The target was the bacterial hydrogenase 3 maturation endopeptidase HyCI, with the sequence: MPEKWVSFLKKELRGLERLLVLGTGNALKADDAAGLLVASLLERRLSRRQKSRIKILRAYELIDSYHRRIKRLKPSHLIIIDAVDLGHRPGSIMVTRLEPGQKKEKVGGEFYLLLEKLAAESSCRIYLVGIQPDSLDFGHPITPGVKEACRKVAEGLIQLAGGGR

The starting binder was a 123-residue nanobody, with the sequence: QVKLEESGGGSVQAGGSLRLSCAASGHTSFVFYMGWFRQVPGKEREGVARIINNYGSTWYADSVRDRFTISQDNAKNTVYLQMNSLKLEDTAIYYCTLTLPGLSSSSKSERVWGQGTQVTVSS

Predicted structure:
């Protein structure tokens, strides 16, 4: 039985033409590398056929600076993957749609800067896949629980990309 | 500011049921989730149940799984905790929470707590 976040994205990705996956994080800070790991897993595991519809980018800092690359790729759908403090158990996965022009008063950040810069891209649907970190310690590897969550996210996205139907 | 209004606590005999309610107001975030913690005096607070507003995904502590059900209204501003087959060890102060997750690794989640409502289970 598919996890609920996978079923949610399956519904949301109806009409997918071009998917851009943006893996974000800091590789030097343990689980803050989660989005980067997911991006790497996707690049290794997606077939060449799937890669014609799916582009993978890594953002190490200041994800709002990637707005020009994103606009040039003209995705129908953008999925941002990041380590996010969900206030829950390590390895928890949350998926949500981000709306351009959405208020950002309480949870402002570089995502809202990116959304503001992409506001003219009216047809692109934007999603966040957040993974709860266990450790953000400098110089430490990704923890086992978060690594497993990264594998689950990559497997779920591959299923959505490969099925098409 | 975000405010949480809890109701539904009280006393019940073991094996009985109670339903807790919590209404949230004053937040503007699209991304949030709500849940319940409980505390027995002299012990640490423990998580009981949580629901993610986007797609209704739930989590339960092992001690309450299959006996408690968390749900939300259509507007996702109010959550309910249906507590069935109550046991003596369920006696505690129950706190509603609302969590605003961070939207990046540099942002901390923010958790808001209700005032708590007493649940007392007697034999």
């Amino acid at each position: 039985m598919p996890e609920k976040w996978v079923s949610f994205l399956k519904k949301e990705l109806r009409g997918l033409e071009r998917l851009l996956v943006l893996g974000t994080g800091n590789a030097l800070k343990a689980d803050d590398a989660a989005g980067l790991l997911v991006a790497s897993l996707l690049e290794r595991r997606l077939s060449r056929r799937q890669k014609s519809r799916i582009k993978i980018l890594r953002a190490y800092e200041l994800i709002d600076s990637y707005h020009r690359r994103i606009k040039r790729l003209k995705p129908s759908h953008l999925i941002i993957i990041d380590a996010v403090d969900l206030g829950h158990r390590p390895g928890s996965i949350m998926v949500t749609r981000l709306e351009p022009g959405q208020k950002k008063e309480k949870v402002g950040g570089e995502f809202y800067l990116l959304l503001e810069k992409l506001a003219a891209e009216s047809s692109c649907r934007i999603y966040l896949v957040g993974i709860q970190p266990d450790s953000l310690d400098f110089g430490h590897p990704i923890t086992p629980g978060v690594k497993e969550a990264c594998r689950k996210v990559a497997e779920g996205l591959i299923q959505l990309a490969g099925g098409g139907r | 500011q975000v405010k949480l209004e809890e109701s539904g606590g009280g006393s019940v005999q073991a094996g009985g049921s109670l339903r807790l309610s919590c209404a949230a107001s004053g937040h503007t975030s699209f991304v949030f989730y709500m849940g319940w913690f409980r505390q027995v005096p002299g012990k640490e607070r423990e998580g009981v149940a949580r629901i993610i507003n986007n797609y209704g995904s739930t989590w339960y502590a092992d001690s309450v799984r299959d006996r408690f059900t968390i749900s939300q209204d259509n507007a996702k501003n109010t959550v309910y905790l249906q507590m069935n087959s109550l046991k003596l060890e369920d006696t505690a102060i129950y706190y509603c929470t609302l969590t605003l997750p961070g939207l990046s690794s540099s942002s901390k989640s923010e958790r808001v707590w209700g005032q708590g409502t007493q649940v007392t289970v007697s034999s």

Residues were numbered sequentially along each chain, not by an antibody scheme. All structures and changes in binding were computed, and none was checked by experiment.

The starting site centred on the target's Met94–Thr96 strand and Asp85–His88 loop. In the binder's CDR1, Phe30 lay against target Gln102, Val31 against Met94 and Thr96, and Tyr33 against Leu86. In CDR2, Arg50 hydrogen-bonded to target His88, while Tyr55 rested on target Lys4, Trp5, Phe8 and Val95. CDR3 reached target residues including Asp32, Asp85 and Phe111. Each step modified the best design so far, termed the parent.

## Step 1: F30S, V31T and S107L

The binder was first modified through F30S, V31T and S107L, and its predicted affinity rose sharply. Binder residue 30 exchanged its packing on target Gln102 for hydrogen bonds to the backbone of Arg97 and Glu99. The binder's backbone at both Ser30 and Thr31 now bonded to target Thr96, whereas Leu107 found no lasting partner.

The pose shifted, bringing binder Ser29 onto target Glu99 and binder Phe32 onto Val84 and Val95, at the cost of some contacts made by binder Asn54 and Pro101. A less bulky, more polar CDR1 may have fitted the strand more closely, although this step could not apportion the credit. All three substitutions were carried forward.

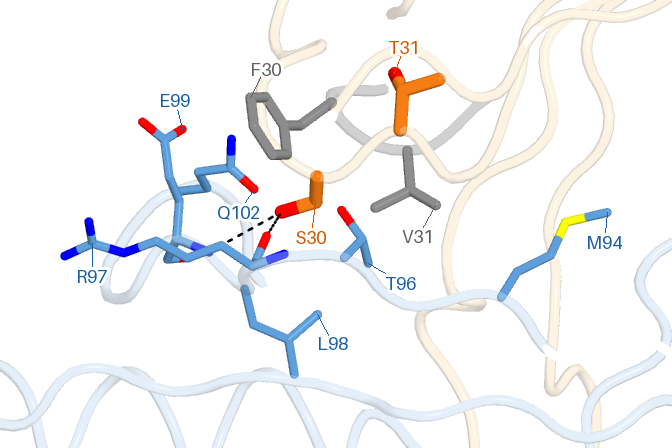
F30S and V31T beside target Met94, Thr96, Arg97, Glu99 and Gln102, with old side chains in gray, new ones in orange and target residues in blue. The close-ups each come from a single predicted structure, whose polar contacts are dashed; the discussion ignores those that don't recur across predictions.

## Step 2: S104D

The S104D variant was assessed next, and its computed binding was far weaker than the parent's. Binder Ser104 had made no persistent contact, and the variant could not be placed reliably, so contacts did not explain the loss. Repulsion from the target's nearby Asp82 and Glu110 was one possibility. The parent was kept.

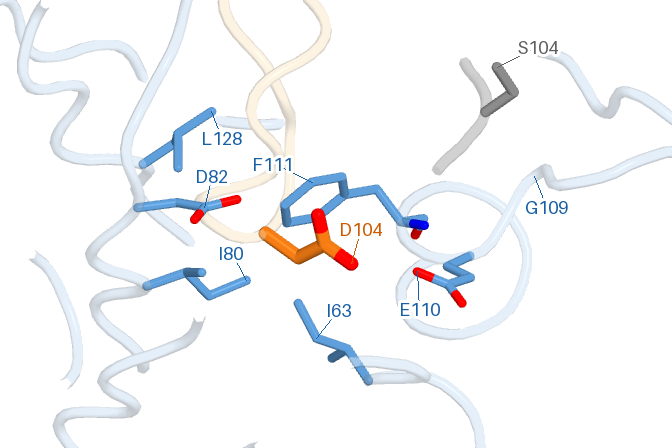
S104D laid onto the parent's pose, near target Asp82, Gly109, Glu110 and Phe111.

## Step 3: S30K, L103F and S105V

Together, S30K, L103F and S105V appeared to hurt predicted binding severely, and they were discarded. In the parent, Ser30 bonded to target Thr96, Arg97 and Glu99, Leu103 leaned on target Glu105, and Ser105 had no stable partner. No dependable pose emerged for the variant. A long lysine may have disrupted the serine's hydrogen bonds, but the CDR3 substitutions could also have contributed.

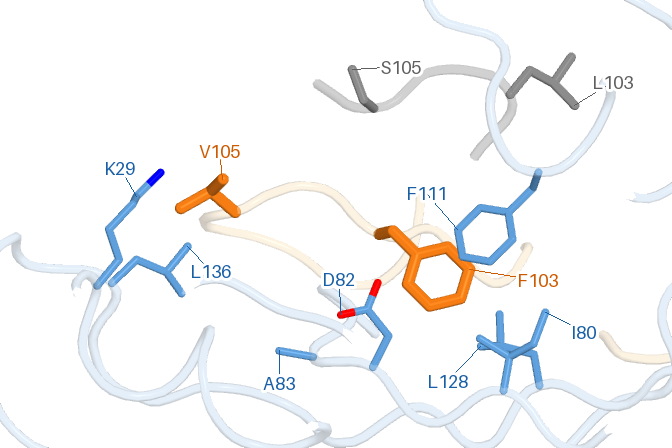
L103F and S105V superimposed on the parent's pose, with target Asp82, Ala83, Phe111 and Leu128.

## Step 4: F32Y, Y55D and S105G

For F32Y, Y55D and S105G, binding was expected to fall steeply. Binder Phe32 had occupied a largely hydrophobic patch formed by target Val84, Leu86, Met94, Val95, Thr96 and Leu128, while binder Tyr55 had covered the target's N-terminal helix. The variant's position was uncertain. Burying a hydroxyl at 32, losing the ring at 55 and loosening CDR3 with glycine were all plausible costs, and none of the three was retained.

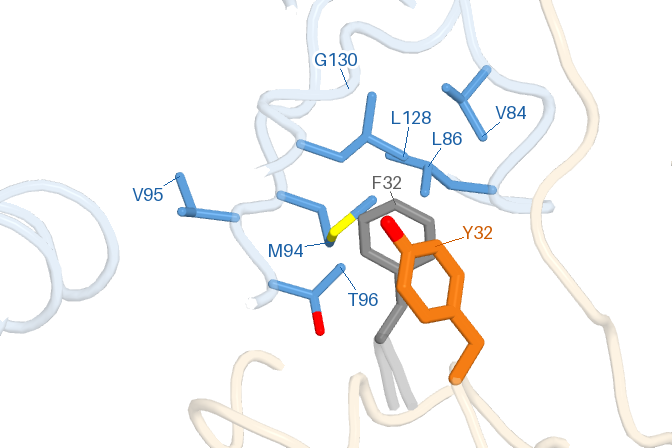
F32Y among target Val84, Leu86, Met94, Val95, Thr96 and Leu128.

## Step 5: Y33F, Y55K and S109T

The variant carrying Y33F, Y55K and S109T was expected to bind much more weakly than the parent. Binder Tyr33, Tyr55 and Ser109 had each hydrogen-bonded to the target's backbone, at Leu86, Val95 and Asp85 respectively. Phenylalanine lacked the hydroxyl for the first bond, and lysine would have put a positive charge near target Lys4. Without a trustworthy pose, these explanations remained conjecture. The parent stood.

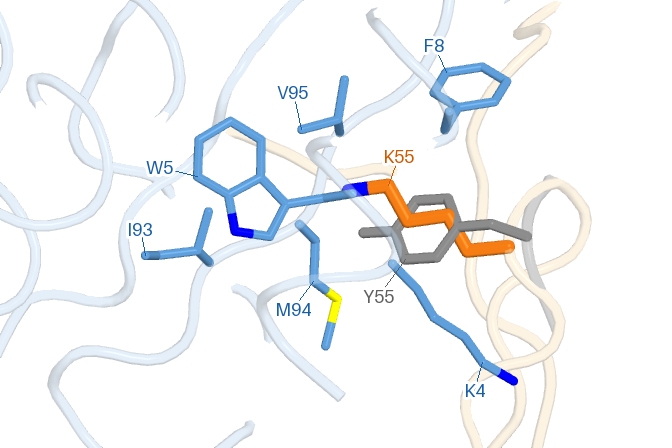
Y55K laid onto the parent's pose, beside target Lys4, Trp5, Phe8 and Val95.

## Step 6: T99F

When the binder was modified through T99F, its modelled affinity dropped heavily. Binder Thr99 had only grazed target Asp85 and Leu86, and no reliable arrangement was found for the variant. An aromatic ring may have been too large for this position, crowding either the target loop or the binder's own CDR3. Threonine was kept.

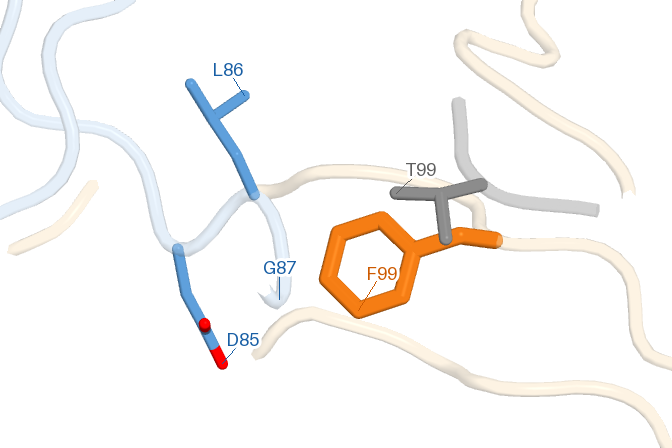
T99F next to target Asp85, Leu86 and Gly87.

## Step 7: Y33L, T99L and L103Y

The combination of Y33L, T99L and L103Y was then assessed, and its predicted binding was far below the parent's. Leucine could not supply the side-chain hydrogen bond from binder Tyr33 to target Leu86, and it removed the ring that lay on Leu86 and Met94. The other substitutions enlarged binder residues that had made only limited contact. The new contacts could not be established, nor the cause isolated, and the variant was dropped.

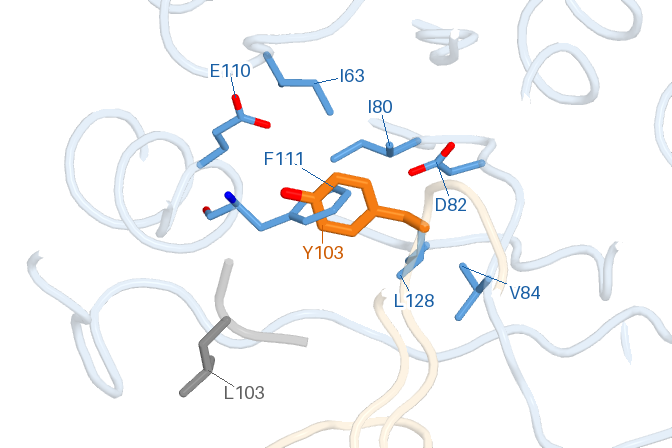
L103Y overlaid on the parent's pose, with target Ile80, Asp82, Val84, Phe111 and Leu128.

## Step 8: T31V

The reversion T31V seemed to weaken computed binding greatly. Binder Val31 packed against target Thr96 but lost the backbone hydrogen bond to it. As the binder moved, its Ser30 also lost bonds to target Thr96 and Arg97, and new contacts, such as binder Trp59 on target Arg89, evidently did not compensate.

Valine and threonine are nearly the same shape, differing by a methyl in place of a hydroxyl. The result therefore suggested that polarity at 31 helped seat CDR1, and that V31T had contributed to the gain in step 1. Thr31 stayed in the parent.

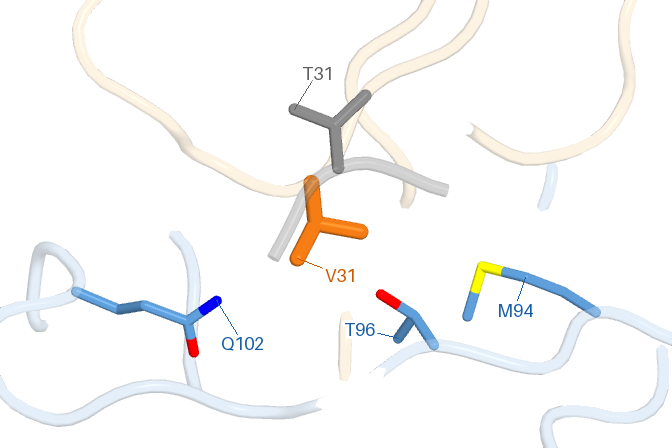
T31V with target Met94, Thr96 and Gln102.

## Step 9: Y55E, S104V and S109R

For Y55E, S104V and S109R, the prediction was a large fall in binding. The substitutions removed the binder's Tyr55 ring from target Trp5 and Phe8 and its Ser109 hydroxyl from the backbone of target Asp85, and they left the pose unresolved. Every charged replacement of Tyr55 had now fared poorly, consistent with a need for aromatic packing, though each came with other substitutions. The parent was unchanged.

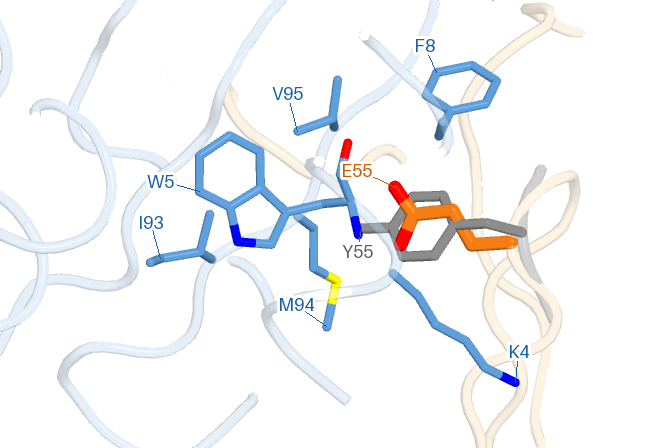
Y55E placed on the parent's pose, near target Lys4, Trp5, Phe8 and Val95.

## Step 10: S30F, F32Y and Y33I

With S30F, F32Y and Y33I, binding was expected to be far weaker than the parent's. In a shifted pose, binder Phe30 packed against target Phe8, Thr96 and Arg97 without the serine's hydrogen bonds. Binder Tyr32 no longer held the hydrophobic patch, and Ile33 touched target Leu86 without bonding to it. CDR1 appeared to have lost its polar and hydrophobic anchors together, and the variant was set aside.

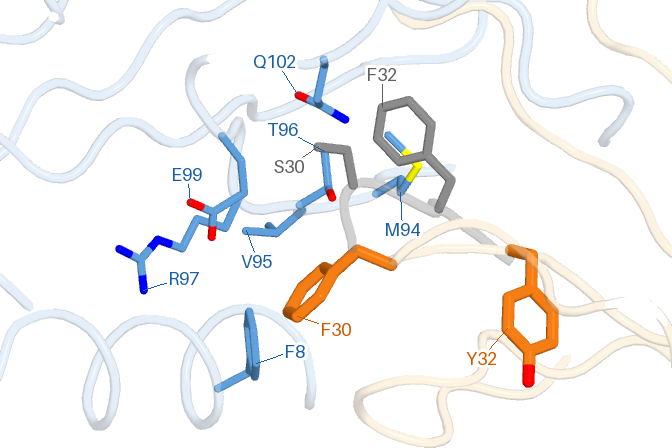
S30F and F32Y with target Phe8, Met94, Val95, Thr96 and Arg97.

## Step 11: T31S

The binder was next altered through T31S, and its predicted affinity rose. Binder Ser31 kept the backbone hydrogen bond to target Thr96, and binder Pro101 gained packing against target Tyr112. The unchanged contact at 31 did not itself explain the improvement, but shedding a methyl while keeping the hydroxyl may have let the loops settle more comfortably. This variant became the parent.

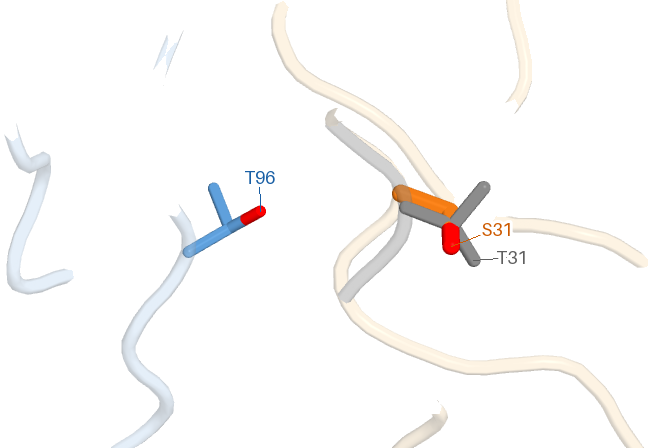
T31S beside target Thr96.

## Step 12: S30L

On assessment, the S30L variant showed much weaker modelled binding than the new parent. Binder Leu30 touched target Leu98 and Gln102 but made none of the serine's bonds to Thr96, Arg97 and Glu99. The pose changed, and binder Phe32 came away from target Val84, Leu86 and Met94. The bonds at 30 thus seemed to help hold Phe32 in place, and serine was retained.

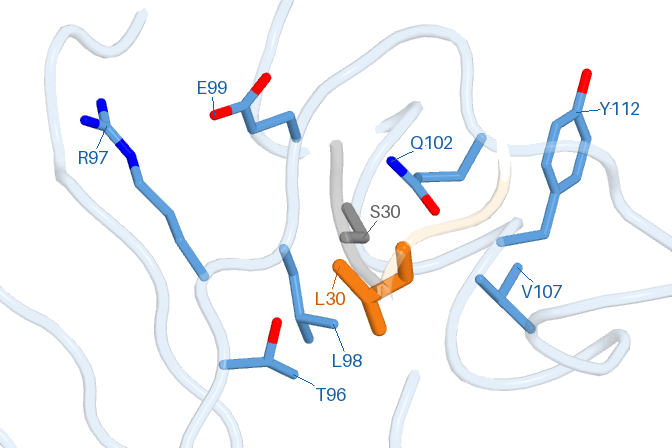
S30L among target Thr96, Arg97, Leu98, Glu99 and Gln102.

## Step 13: R50E

The charge reversal R50E appeared to harm predicted binding substantially. Binder Glu50 still hydrogen-bonded to target His88 but no longer packed against it as arginine had. The binder shifted, and although new hydrogen bonds formed elsewhere, its Ser30 lost those to target Thr96, Arg97 and Glu99. Arginine's length or charge may have helped orient the whole nanobody. The substitution was not adopted.

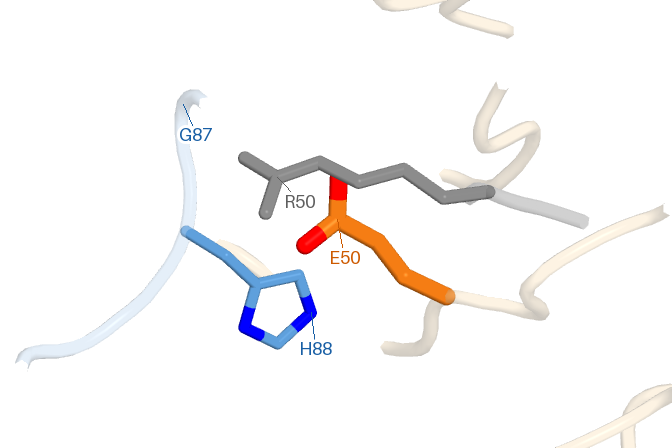
R50E next to target Gly87 and His88.

## Step 14: S30Q

For S30Q, binding was expected to fall. Binder Gln30 preserved the bonds to target Thr96 and Glu99 and packed against Leu98 and Glu99, but the bond to the Arg97 backbone disappeared. Partial survival of the network probably explained why polar glutamine cost less than leucine had. The parent was again kept.

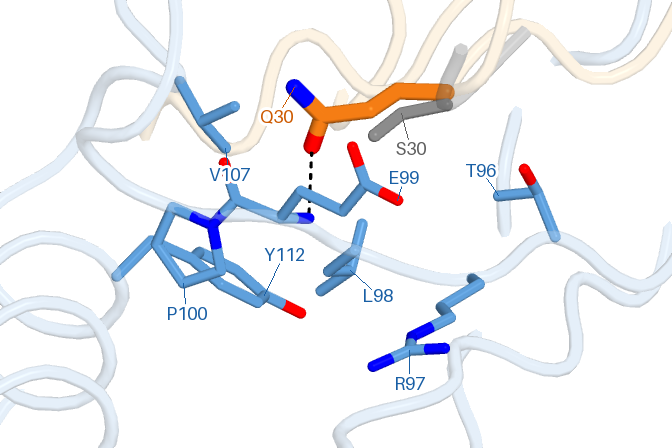
S30Q with target Thr96, Arg97, Leu98 and Glu99.

## Step 15: S30F

The S30F variant was expected to bind far less well than the parent. Binder Phe30 lay against target Leu98, Glu99 and Tyr112, but the serine's hydrogen bonds were gone. Binder Pro101 also lost its packing on target Thr96 and Leu98, as did binder Lys108 on target Asp82. Tested alone, this reversion supported a contribution from F30S in step 1, and it was rejected.

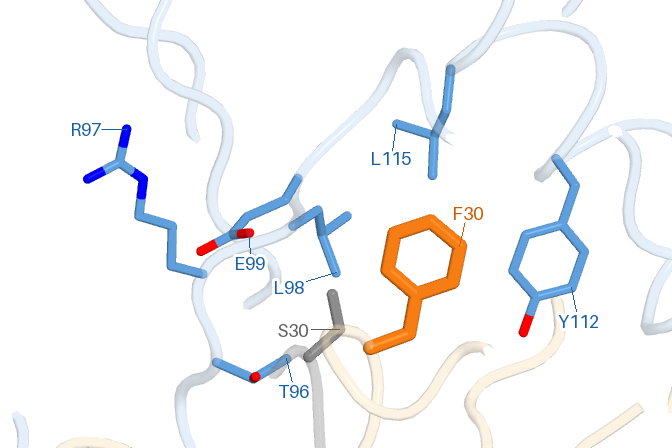
S30F among target Thr96, Arg97, Leu98, Glu99 and Tyr112.

## The resulting design

The best design was that of step 11, which carried F30S, V31S and S107L relative to the start and was predicted to bind far better. Its sequence was: QVKLEESGGGSVQAGGSLRLSCAASGHTSSSFYMGWFRQVPGKEREGVARIINNYGSTWYADSVRDRFTISQDNAKNTVYLQMNSLKLEDTAIYYCTLTLPGLSSSLKSERVWGQGTQVTVSS

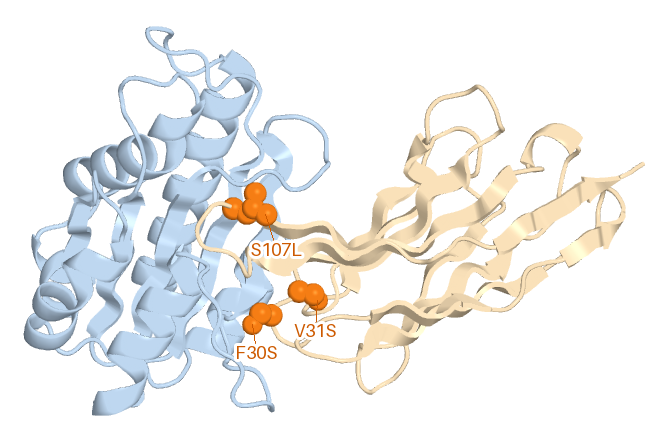
The whole final complex, with the target in pale blue, the binder in pale orange and the side chains that differ from the start as orange spheres.

In this confidently modelled interface, the predictions favored a CDR1 lying closely along target Thr96–Glu99, with small polar residues at binder positions 30 and 31. At 30, serine bonded to the target's backbone and outperformed glutamine and, by more, leucine and phenylalanine. At 31, serine was preferred to threonine, and threonine to valine. Binder Arg50 was strongly preferred to glutamate against target His88.

The predictions also favored keeping the binder's aromatic residues: Phe32 in the hydrophobic patch around target Met94, Tyr33 at target Leu86, and Tyr55 on target Trp5 and Phe8. That evidence came only from combined substitutions. In CDR3, Lys108 formed salt bridges with target Asp32 and Asp82, and Arg111 with target Asp85, although neither binder residue was varied. On the binder, the predictions argued against bulk at 30 or 99, loss of the hydroxyl at 31, acidic residues at 50 or 104 and, less certainly, charge at 55.